# Side-chain replacements in a nanobody against a DUF960 protein

The target is a DUF960 domain-containing protein from Paenibacillaceae.

Target sequence: MFPKHARYVTSRANDMIGPELQVILWSLIDRDLDEGQELDYLQVFTLSIVHDSDRIYQRIRQKQEQPKRKKLHEISGIIEPVSGVTVWIIDSGDYCTMLLPDDY

Starting nanobody (VHH), numbered sequentially rather than by an antibody scheme: EVQVVESGGGLVQPGGSLRLSCAASGFTLSDSNWDLGWYRQAPGNQHERVAIITSSGLTEYPDSVKGRFTISRDNAKNTGYLQMNSLKSEDTAVYYCAARDIRRLGVRYWGQGTQVTVSS

Modelled complex:
């Protein structure tokens, strides 16, 4: 699932999400696979910004339906954090794609 | 041949309800590889997605219809549905059902469309 050598991103998703966050989203999937977790073909990432005193964190909520699972990630040090964006990553078997819901 | 056919459109007053149907053939909705979506197009506009149900059961709606529209499917009848409640004049459009094989994301199979008109 989610073949590392056939990973694509739509132009709209690429414009909305910088390369640092794109790499992070792919790495969260790779971590789940390395841990032997069962992944749904559709991974849903909701991006938001958390302000904690004088620090800023990138929050990423990762969700899938089958099996139903939710994970919360908070990451410091992101150069251009993003809020109010939902990103999908879809496994198509031979390839996988990062896209915005409106691209689907 | 993969095919979807819409039905259930018509004329309705503001605040009314309609249920659209999407009859699928050439594939099985219970197959884990198929997503179903509803789209609409008013004259001069691009298609707007108003609902999607994924093979995993995820549903998504834009804010313009959230809470008013509900997508569902009946695997025994190989048919998808769009329940539209609290209809407004701005919901007037041709509504299309589309099926997508998740293994080939570049291809969508569109129906012919069904007209929904919301007017006093």
């Amino acid at each position: 699932m989610f073949p590392k050598h056939a990973r694509y991103v739509t132009s709209r998703a690429n414009d909305m999400i910088g390369p640092e966050l794109q790499v992070i989203l792919w790495s969260l999937i790779d971590r789940d696979l390395d841990e032997g977790q069962e992944l749904d073909y559709l991974q849903v990432f909701t991006l938001s910004i958390v302000h904690d005193s004088d620090r800023i964190y990138q929050r990423i909520r990762q969700k899938q339906e089958q099996p139903k699972r939710k994970k919360l990630h908070e990451i410091s040090g992101i150069i251009e954090p993003v809020s109010g964006v939902t990103v999908w990553i879809i496994d198509s078997g031979d390839y996988c794609t990062m896209l915005l819901p409106d691209d689907y | 041949e993969v095919q979807v056919v819409e039905s259930g459109g018509g004329l309705v007053q503001p605040g009314g309800s309609l249920r659209l149907s999407c009859a699928a053939s050439g594939f099985t909705l219970s197959d884990s590889n198929w997503d179903l979506g509803w789209y609409r197009q008013a004259p001069g506009n691009q298609h707007e997605r108003v609902a999607i149900i994924t093979s995993s059961g995820l549903t998504e709606y834009p804010d313009s219809v959230k809470g008013r529209f509900t997508i569902s499917r009946d695997n025994a009848k190989n048919t998808g549905y769009l329940q539209m409640n609290s209809l407004k004049s701005e919901d007037t459009a041709v509504y299309y059902c589309a099926a997508r094989d998740i293994r080939r994301l570049g291809v969508r199979y569109w129906g012919q469309g069904t007209q929904v008109t919301v007017s006093s």

All structures and outcomes here are computed rather than measured, with changes in binding reflecting how a structure prediction model rates each variant's interface.

## 1. R103N

With R103N in CDR3, predicted affinity is far lower than for the starting design, which serves as the reference until a candidate outranks it. The binder's Arg103 only grazes target Ser92 and Tyr95, yet with asparagine there the model cannot place the nanobody reliably. The loss of length or positive charge may matter, but such light contacts do not explain so large a fall.

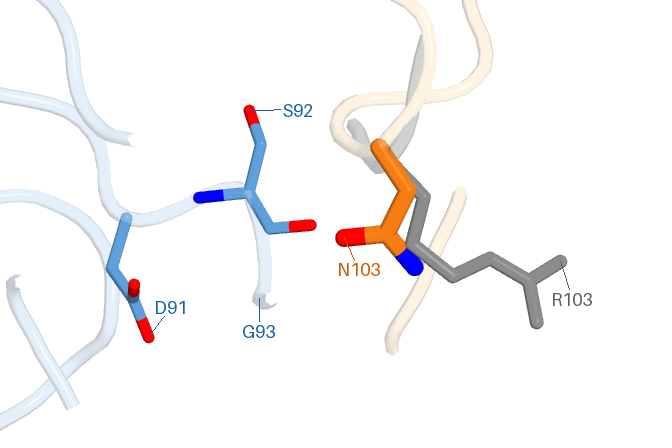
R103N laid onto the reference pose, with the old side chain in gray, the new one in orange, and target Asp91, Ser92 and Gly93 in blue. Dashes in these pictures mark polar contacts in a single prediction; the discussion ignores those that don't recur across predictions.

## 2. E60F

The CDR2 replacement E60F ranks far below the reference. The binder's Glu60 lies against target Trp88, and a phenyl ring might seem a natural partner for that indole. No dependable complex emerges, however, which suggests that the site needs a polar group or lacks room for a rigid ring.

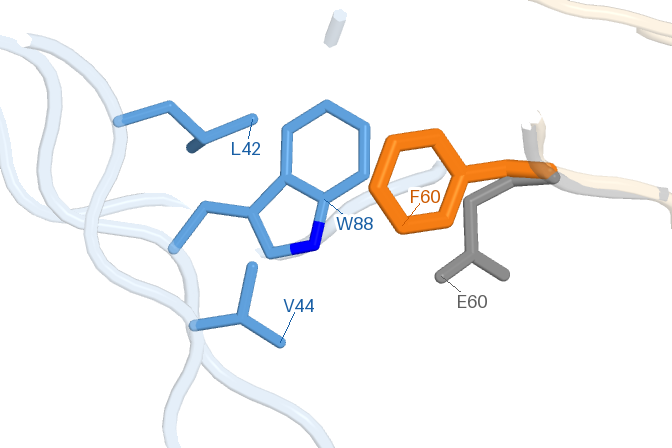
E60F superimposed on the reference pose, beside target Leu42, Val44 and Trp88.

## 3. L58G

L58G, also in CDR2, is predicted to be strongly deleterious. The binder's Leu58 rests on target Trp88, whereas the glycine candidate has no well-defined binding mode. Removing the side chain probably gives up nonpolar burial against the indole, and glycine may also loosen the loop.

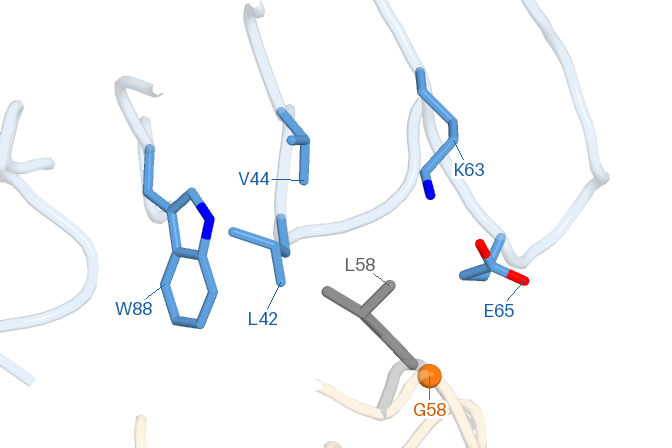
L58G overlaid on the reference pose, with target Leu42, Val44, Lys63, Glu65 and Trp88.

## 4. L58F

The candidate carrying L58F ranks higher and becomes the reference. Where leucine packs only against target Trp88, phenylalanine keeps that contact and extends to Leu42, Val44 and Glu65. The binder's Ser56 also comes to lie against Glu65. The likely advantage is coverage, since a broad, flat ring can span the aliphatic and aromatic side chains that the target's strands present here.

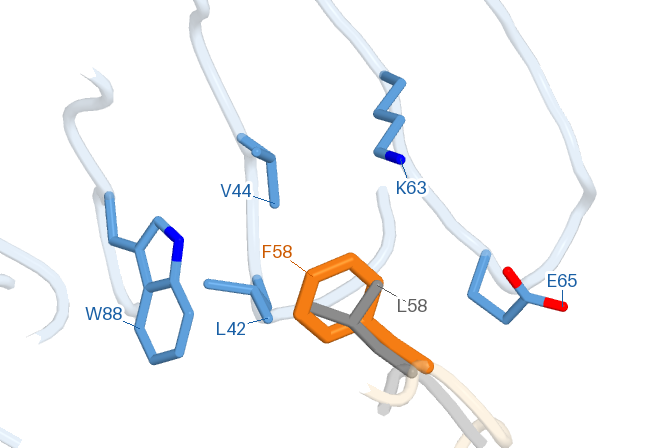
L58F among target Leu42, Val44, Lys63, Glu65 and Trp88.

## 5. F58Y

Predicted affinity is lower with F58Y, so Phe58 stays. Tyrosine still meets target Leu42, Val44 and Trp88, but touches Lys63 in place of Glu65. The added hydroxyl makes no evident hydrogen bond, and the cost of bringing it out of water beside a nonpolar patch may go unrepaid.

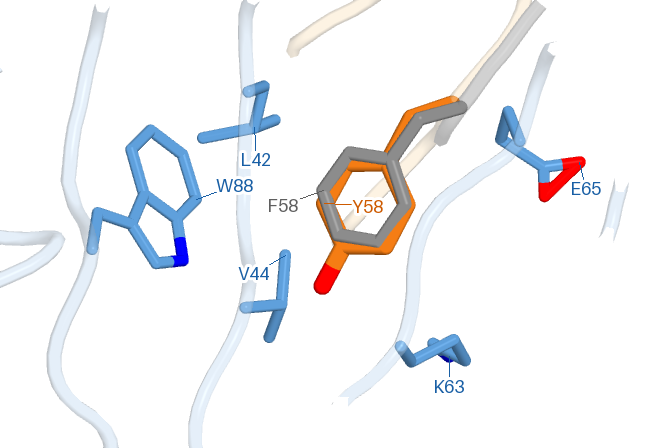
F58Y with target Leu42, Val44, Lys63, Glu65 and Trp88.

## 6. E60Y

E60Y makes the nanobody less likely to bind, by the model, and is set aside. In the reference, the binder's Glu60 just brushes target Trp88 and Pro101. The tyrosine complex is too uncertain for contacts to be assigned. As with phenylalanine, a bulky ring in place of the acid appears ill suited to this spot.

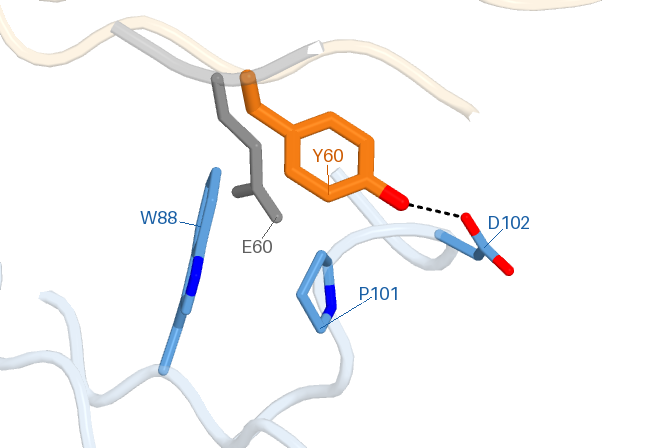
E60Y near target Trp88, Pro101 and Asp102.

## 7. D35Y

A large drop in predicted affinity follows D35Y in CDR1. The binder's Asp35 hydrogen-bonds to target Tyr41 and Tyr104 and also packs against the latter. With tyrosine in its place, the model settles on no convincing arrangement. A compact carboxylate is a good acceptor for phenolic hydroxyls, and a much longer aromatic side chain probably cannot reproduce that geometry.

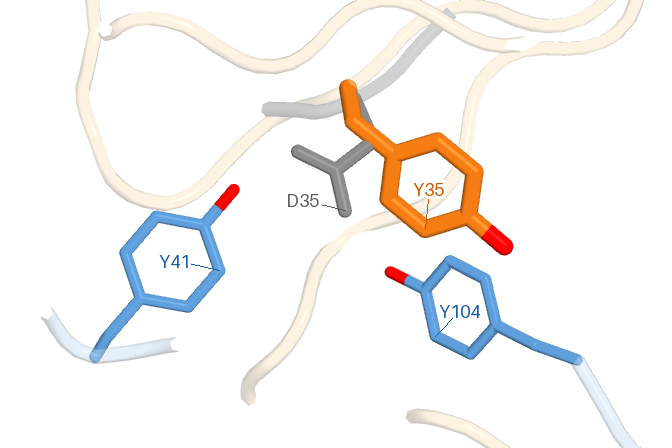
D35Y placed on the reference pose, next to target Tyr41 and Tyr104.

## 8. E60D

E60D is predicted to be beneficial, and it joins L58F in the reference. The binder's Asp60 packs against target Trp88, where glutamate makes only glancing contact with Trp88 and Pro101. The gain comes despite the loss of a hydrogen bond from framework Arg49 to the backbone of target Tyr104. Aspartate carries the same charge on a shorter, less flexible side chain, which may fit more readily beside the indole.

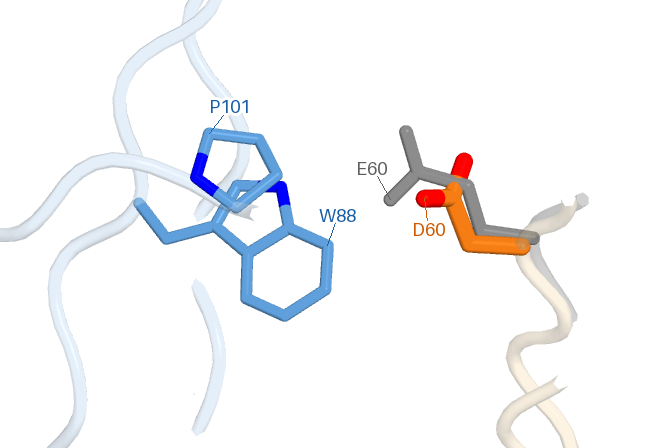
E60D beside target Trp88 and Pro101.

## 9. R103W

The R103W candidate ranks far lower than the reference. Arginine's marginal contacts with target Ser92 and Tyr95 give way to a complex that the model cannot resolve with confidence. Since both a small amide and a large aromatic fare badly, size alone is an unlikely explanation. Arginine's charge or its influence on CDR3 shape may matter, though the contacts establish neither.

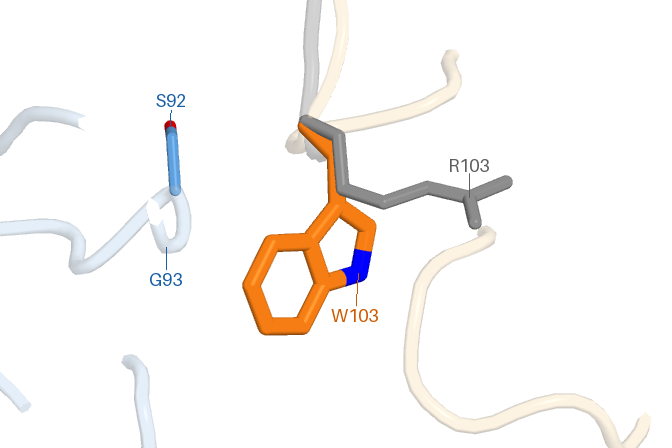
R103W set onto the reference pose, near target Ser92 and Gly93.

## 10. S56I

S56I in CDR2 lowers predicted affinity and is not retained. The binder's Ser56 hydrogen-bonds to target Asp40 and lies against Gln66. Isoleucine touches a wider area, covering target Asp40, Tyr41, Glu65 and Gln66, but has no hydroxyl to offer Asp40. Its binder neighbour Ser55 also loses both side-chain and backbone hydrogen bonds to Tyr41. On these polar loops, extra packing seems a poor exchange for hydrogen bonding.

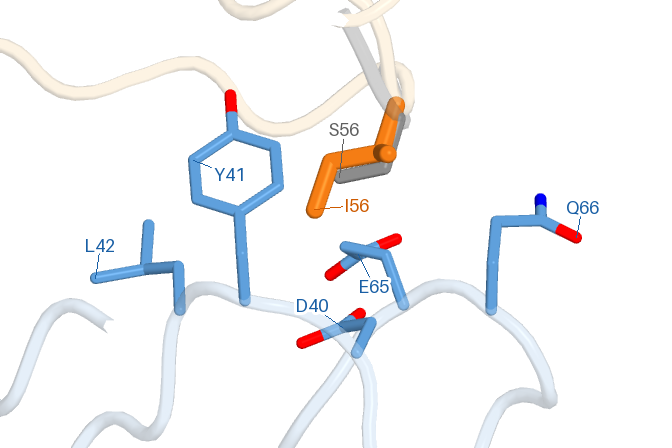
S56I among target Asp40, Tyr41, Leu42, Glu65 and Gln66.

## 11. G106S

G106S in CDR3 is predicted to be neutral, and the reference keeps glycine. Neither residue makes a persistent contact with the target. The loop apparently accommodates a small side chain here, but the new hydroxyl finds no partner across the interface.

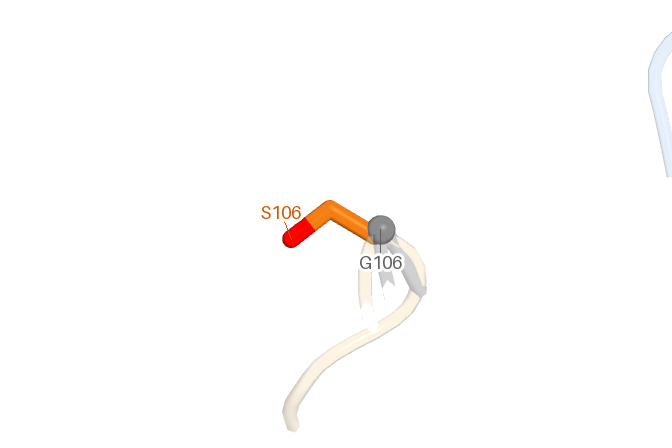
G106S, with no target residue close enough to be drawn.

## 12. I52D

By the model, the CDR2 replacement I52D leaves the nanobody much less likely to bind. The binder's Ile52 sits against target Tyr104, and the aspartate candidate yields no trustworthy pose. A branched hydrocarbon suits an aromatic neighbour. A carboxylate presumably gives up that packing while paying heavily to shed its water.

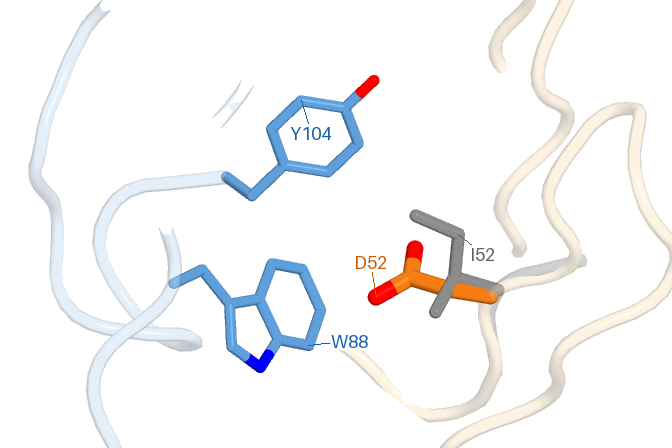
I52D superimposed on the reference pose, with target Trp88 and Tyr104.

## 13. R100L

Predicted affinity is essentially unchanged by R100L in CDR3, so Arg100 remains. Leucine packs against target Tyr104 just as arginine does, and the binder's Leu105 picks up a contact with target Thr97. This suggests that position 100 contributes mainly packing surface, which either side chain can supply, and that its charge is dispensable.

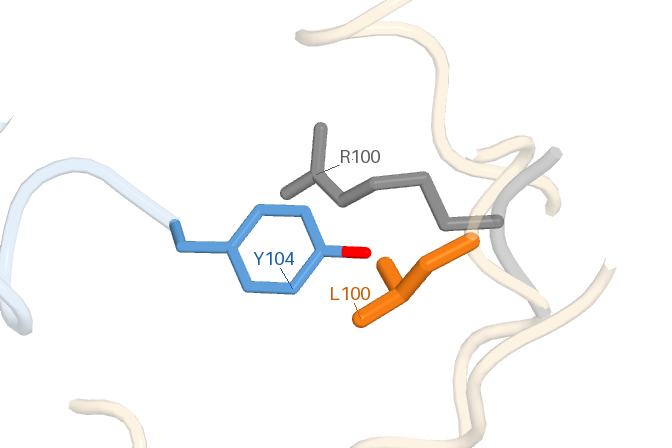
R100L next to target Tyr104.

## 14. S32G

With S32G in CDR1, the candidate ranks higher and becomes the reference, carrying L58F and E60D with it. The binder's Ser32 scarcely reaches target Tyr41, and glycine has no lasting target contact at all. Nearby, however, the binder's Asp35 gains packing against Tyr41. The benefit is plausibly indirect, with glycine's backbone freedom letting CDR1 settle more closely around that tyrosine.

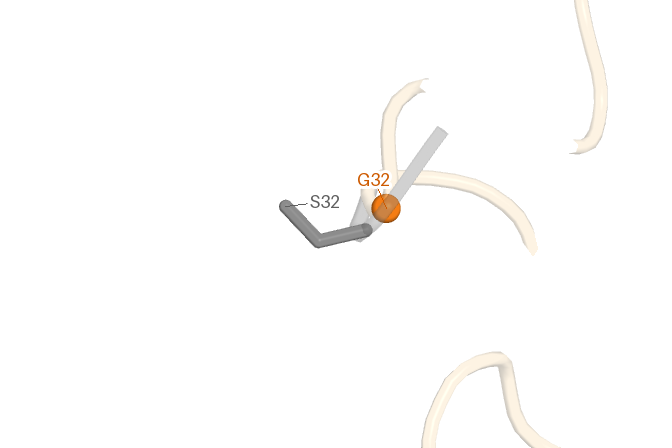
S32G, with no target residue near enough to appear.

## 15. D60E

Restoring glutamate through D60E is predicted to be deleterious. Both acids pack against target Trp88, and the contact changes lie in the binder's framework: Arg49 regains its hydrogen bond to the backbone of target Tyr104, while Tyr39 loses its own. That exchange does not by itself explain the ranking, but the preference for the shorter acid holds with either serine or glycine at binder position 32.

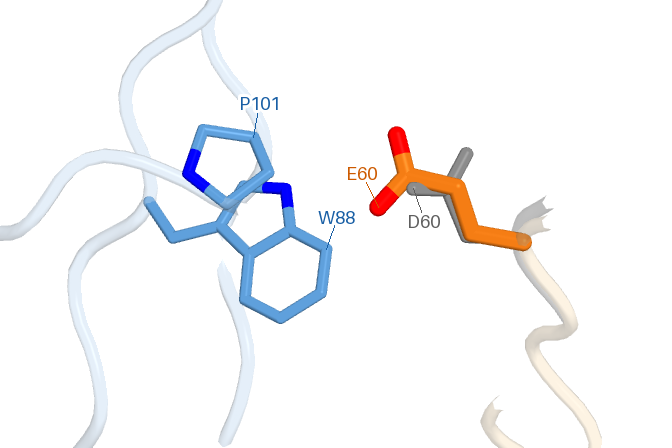
D60E alongside target Trp88 and Pro101.

## 16. D60Y

D60Y brings a steep fall in predicted affinity. The binder's Asp60 rests on target Trp88, whereas the tyrosine candidate cannot be positioned with any certainty. The result agrees with the earlier aromatic replacements at this position: a nearby tryptophan is not sufficient reason to introduce a ring.

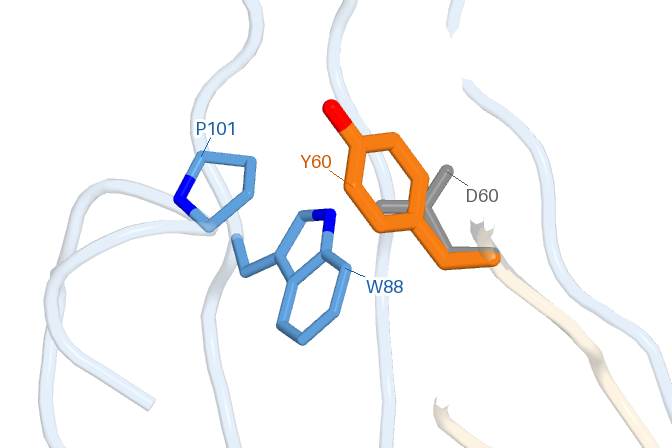
D60Y overlaid on the reference pose, beside target Trp88 and Pro101.

## 17. F58Y

Made in the reference that includes Gly32 and Asp60, F58Y again ranks lower. This time tyrosine keeps all of phenylalanine's target partners, Leu42, Val44, Glu65 and Trp88, and the binder's Arg49 even gains a salt bridge to target Asp102. The contacts therefore do not account for the loss. What both tyrosine candidates share is the hydroxyl, whose desolvation remains a plausible cost.

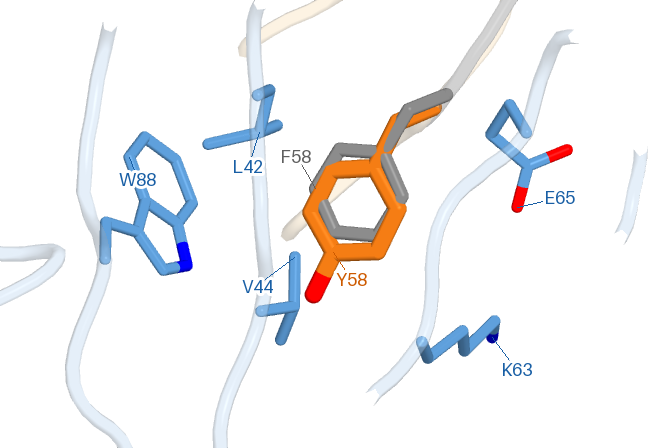
F58Y surrounded by target Leu42, Val44, Lys63, Glu65 and Trp88.

## 18. D60I

The model rates the D60I candidate far less likely to bind. Aspartate's contact with target Trp88 is replaced by no reliably predicted interface. Isoleucine is smaller than the aromatics tried here, so ring bulk cannot be the whole difficulty. Every uncharged replacement at this position ranks below its acidic reference, which points to a role for the carboxylate, although small neutral residues are untested.

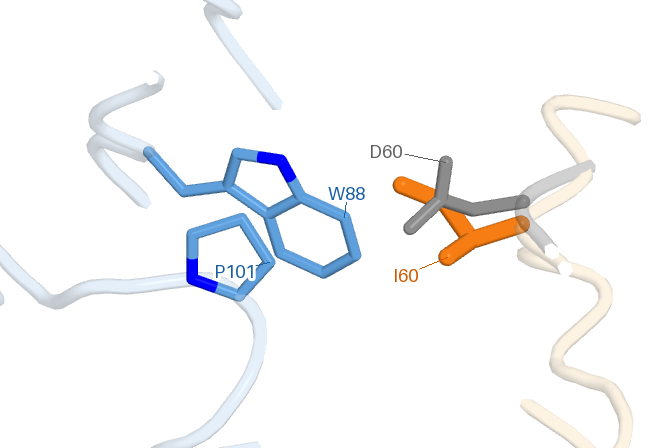
D60I with target Trp88 and Pro101.

## 19. I102G

I102G in CDR3 ranks about level with the reference and is not carried forward. The binder's Ile102 packs against target Tyr41 and makes a backbone hydrogen bond to Ser92, while glycine only skims Tyr41, Ile90 and Tyr104. The binder also loses Asp35 packing and the Ser55 backbone hydrogen bond at Tyr41, as well as the bond from Tyr39 to the backbone of Tyr104.

In return, the binder's Arg103 packs against target Tyr41 and engages Asp91 through a salt bridge and a hydrogen bond to its backbone. These gains may offset the losses, so an unchanged rank need not mean an unchanged interface.

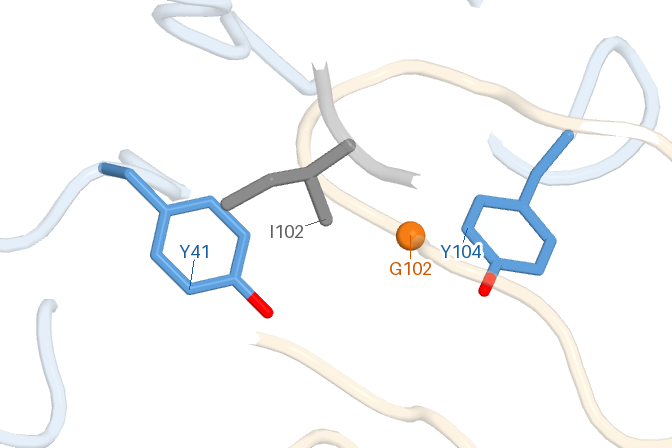
I102G near target Tyr41 and Tyr104.

## The final design

The best design overall is candidate 14, which combines S32G, L58F and E60D. It ranks far above the starting nanobody, and its interface is predicted with confidence.

Final sequence: EVQVVESGGGLVQPGGSLRLSCAASGFTLSDGNWDLGWYRQAPGNQHERVAIITSSGFTDYPDSVKGRFTISRDNAKNTGYLQMNSLKSEDTAVYYCAARDIRRLGVRYWGQGTQVTVSS

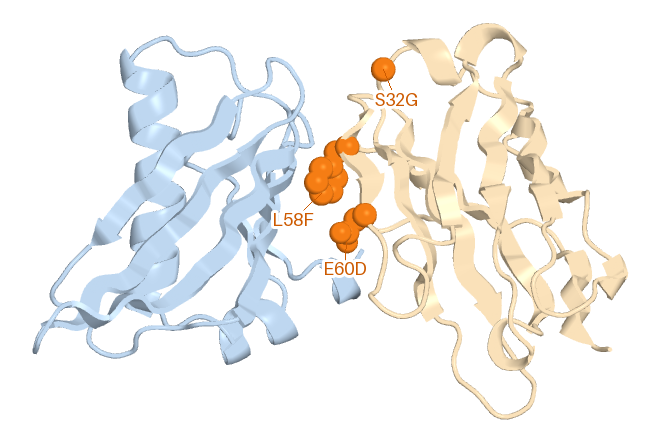
The whole final complex, with the target in pale blue, the binder in pale orange, and the side chains that differ from the start as orange spheres.

## What the target wants from a binder

At the target's nonpolar patch of Leu42, Val44 and Trp88, the predictions favor phenylalanine at binder position 58. Leucine covers less of the patch, tyrosine ranks lower, and glycine is strongly disfavored. Position 60 meets the same tryptophan but does best with an acid, aspartate ahead of glutamate.

Around target Tyr41 and Tyr104, the model favors hydrogen bonds supported by packing. The binder's Asp35 bonds to both tyrosines, Ser55 to Tyr41, and Ser56 to the adjacent Asp40, while framework Tyr39 and Arg49 hold the target backbone at Tyr104 and Pro101, respectively. Nonpolar surface comes from the binder's Ile52, against target Trp88 and Tyr104, and from its Leu105, against Ile90 and Tyr104. The roles of binder positions 39, 49, 55 and 105 rest on modelled contacts alone, since none is varied.

Contacts are an incomplete guide elsewhere in the binder. The predictions favor glycine at 32 and arginine at 103, although neither is a main contact in the final complex. Leucine at 100, glycine at 102 and serine at 106 are each tolerated without clear benefit.

By the model, the changes to avoid are aromatic or branched hydrophobic residues at 60, a bulky ring at 35, a negative charge at 52, a hydrocarbon in place of the hydroxyl at 56, and the loss of Arg103.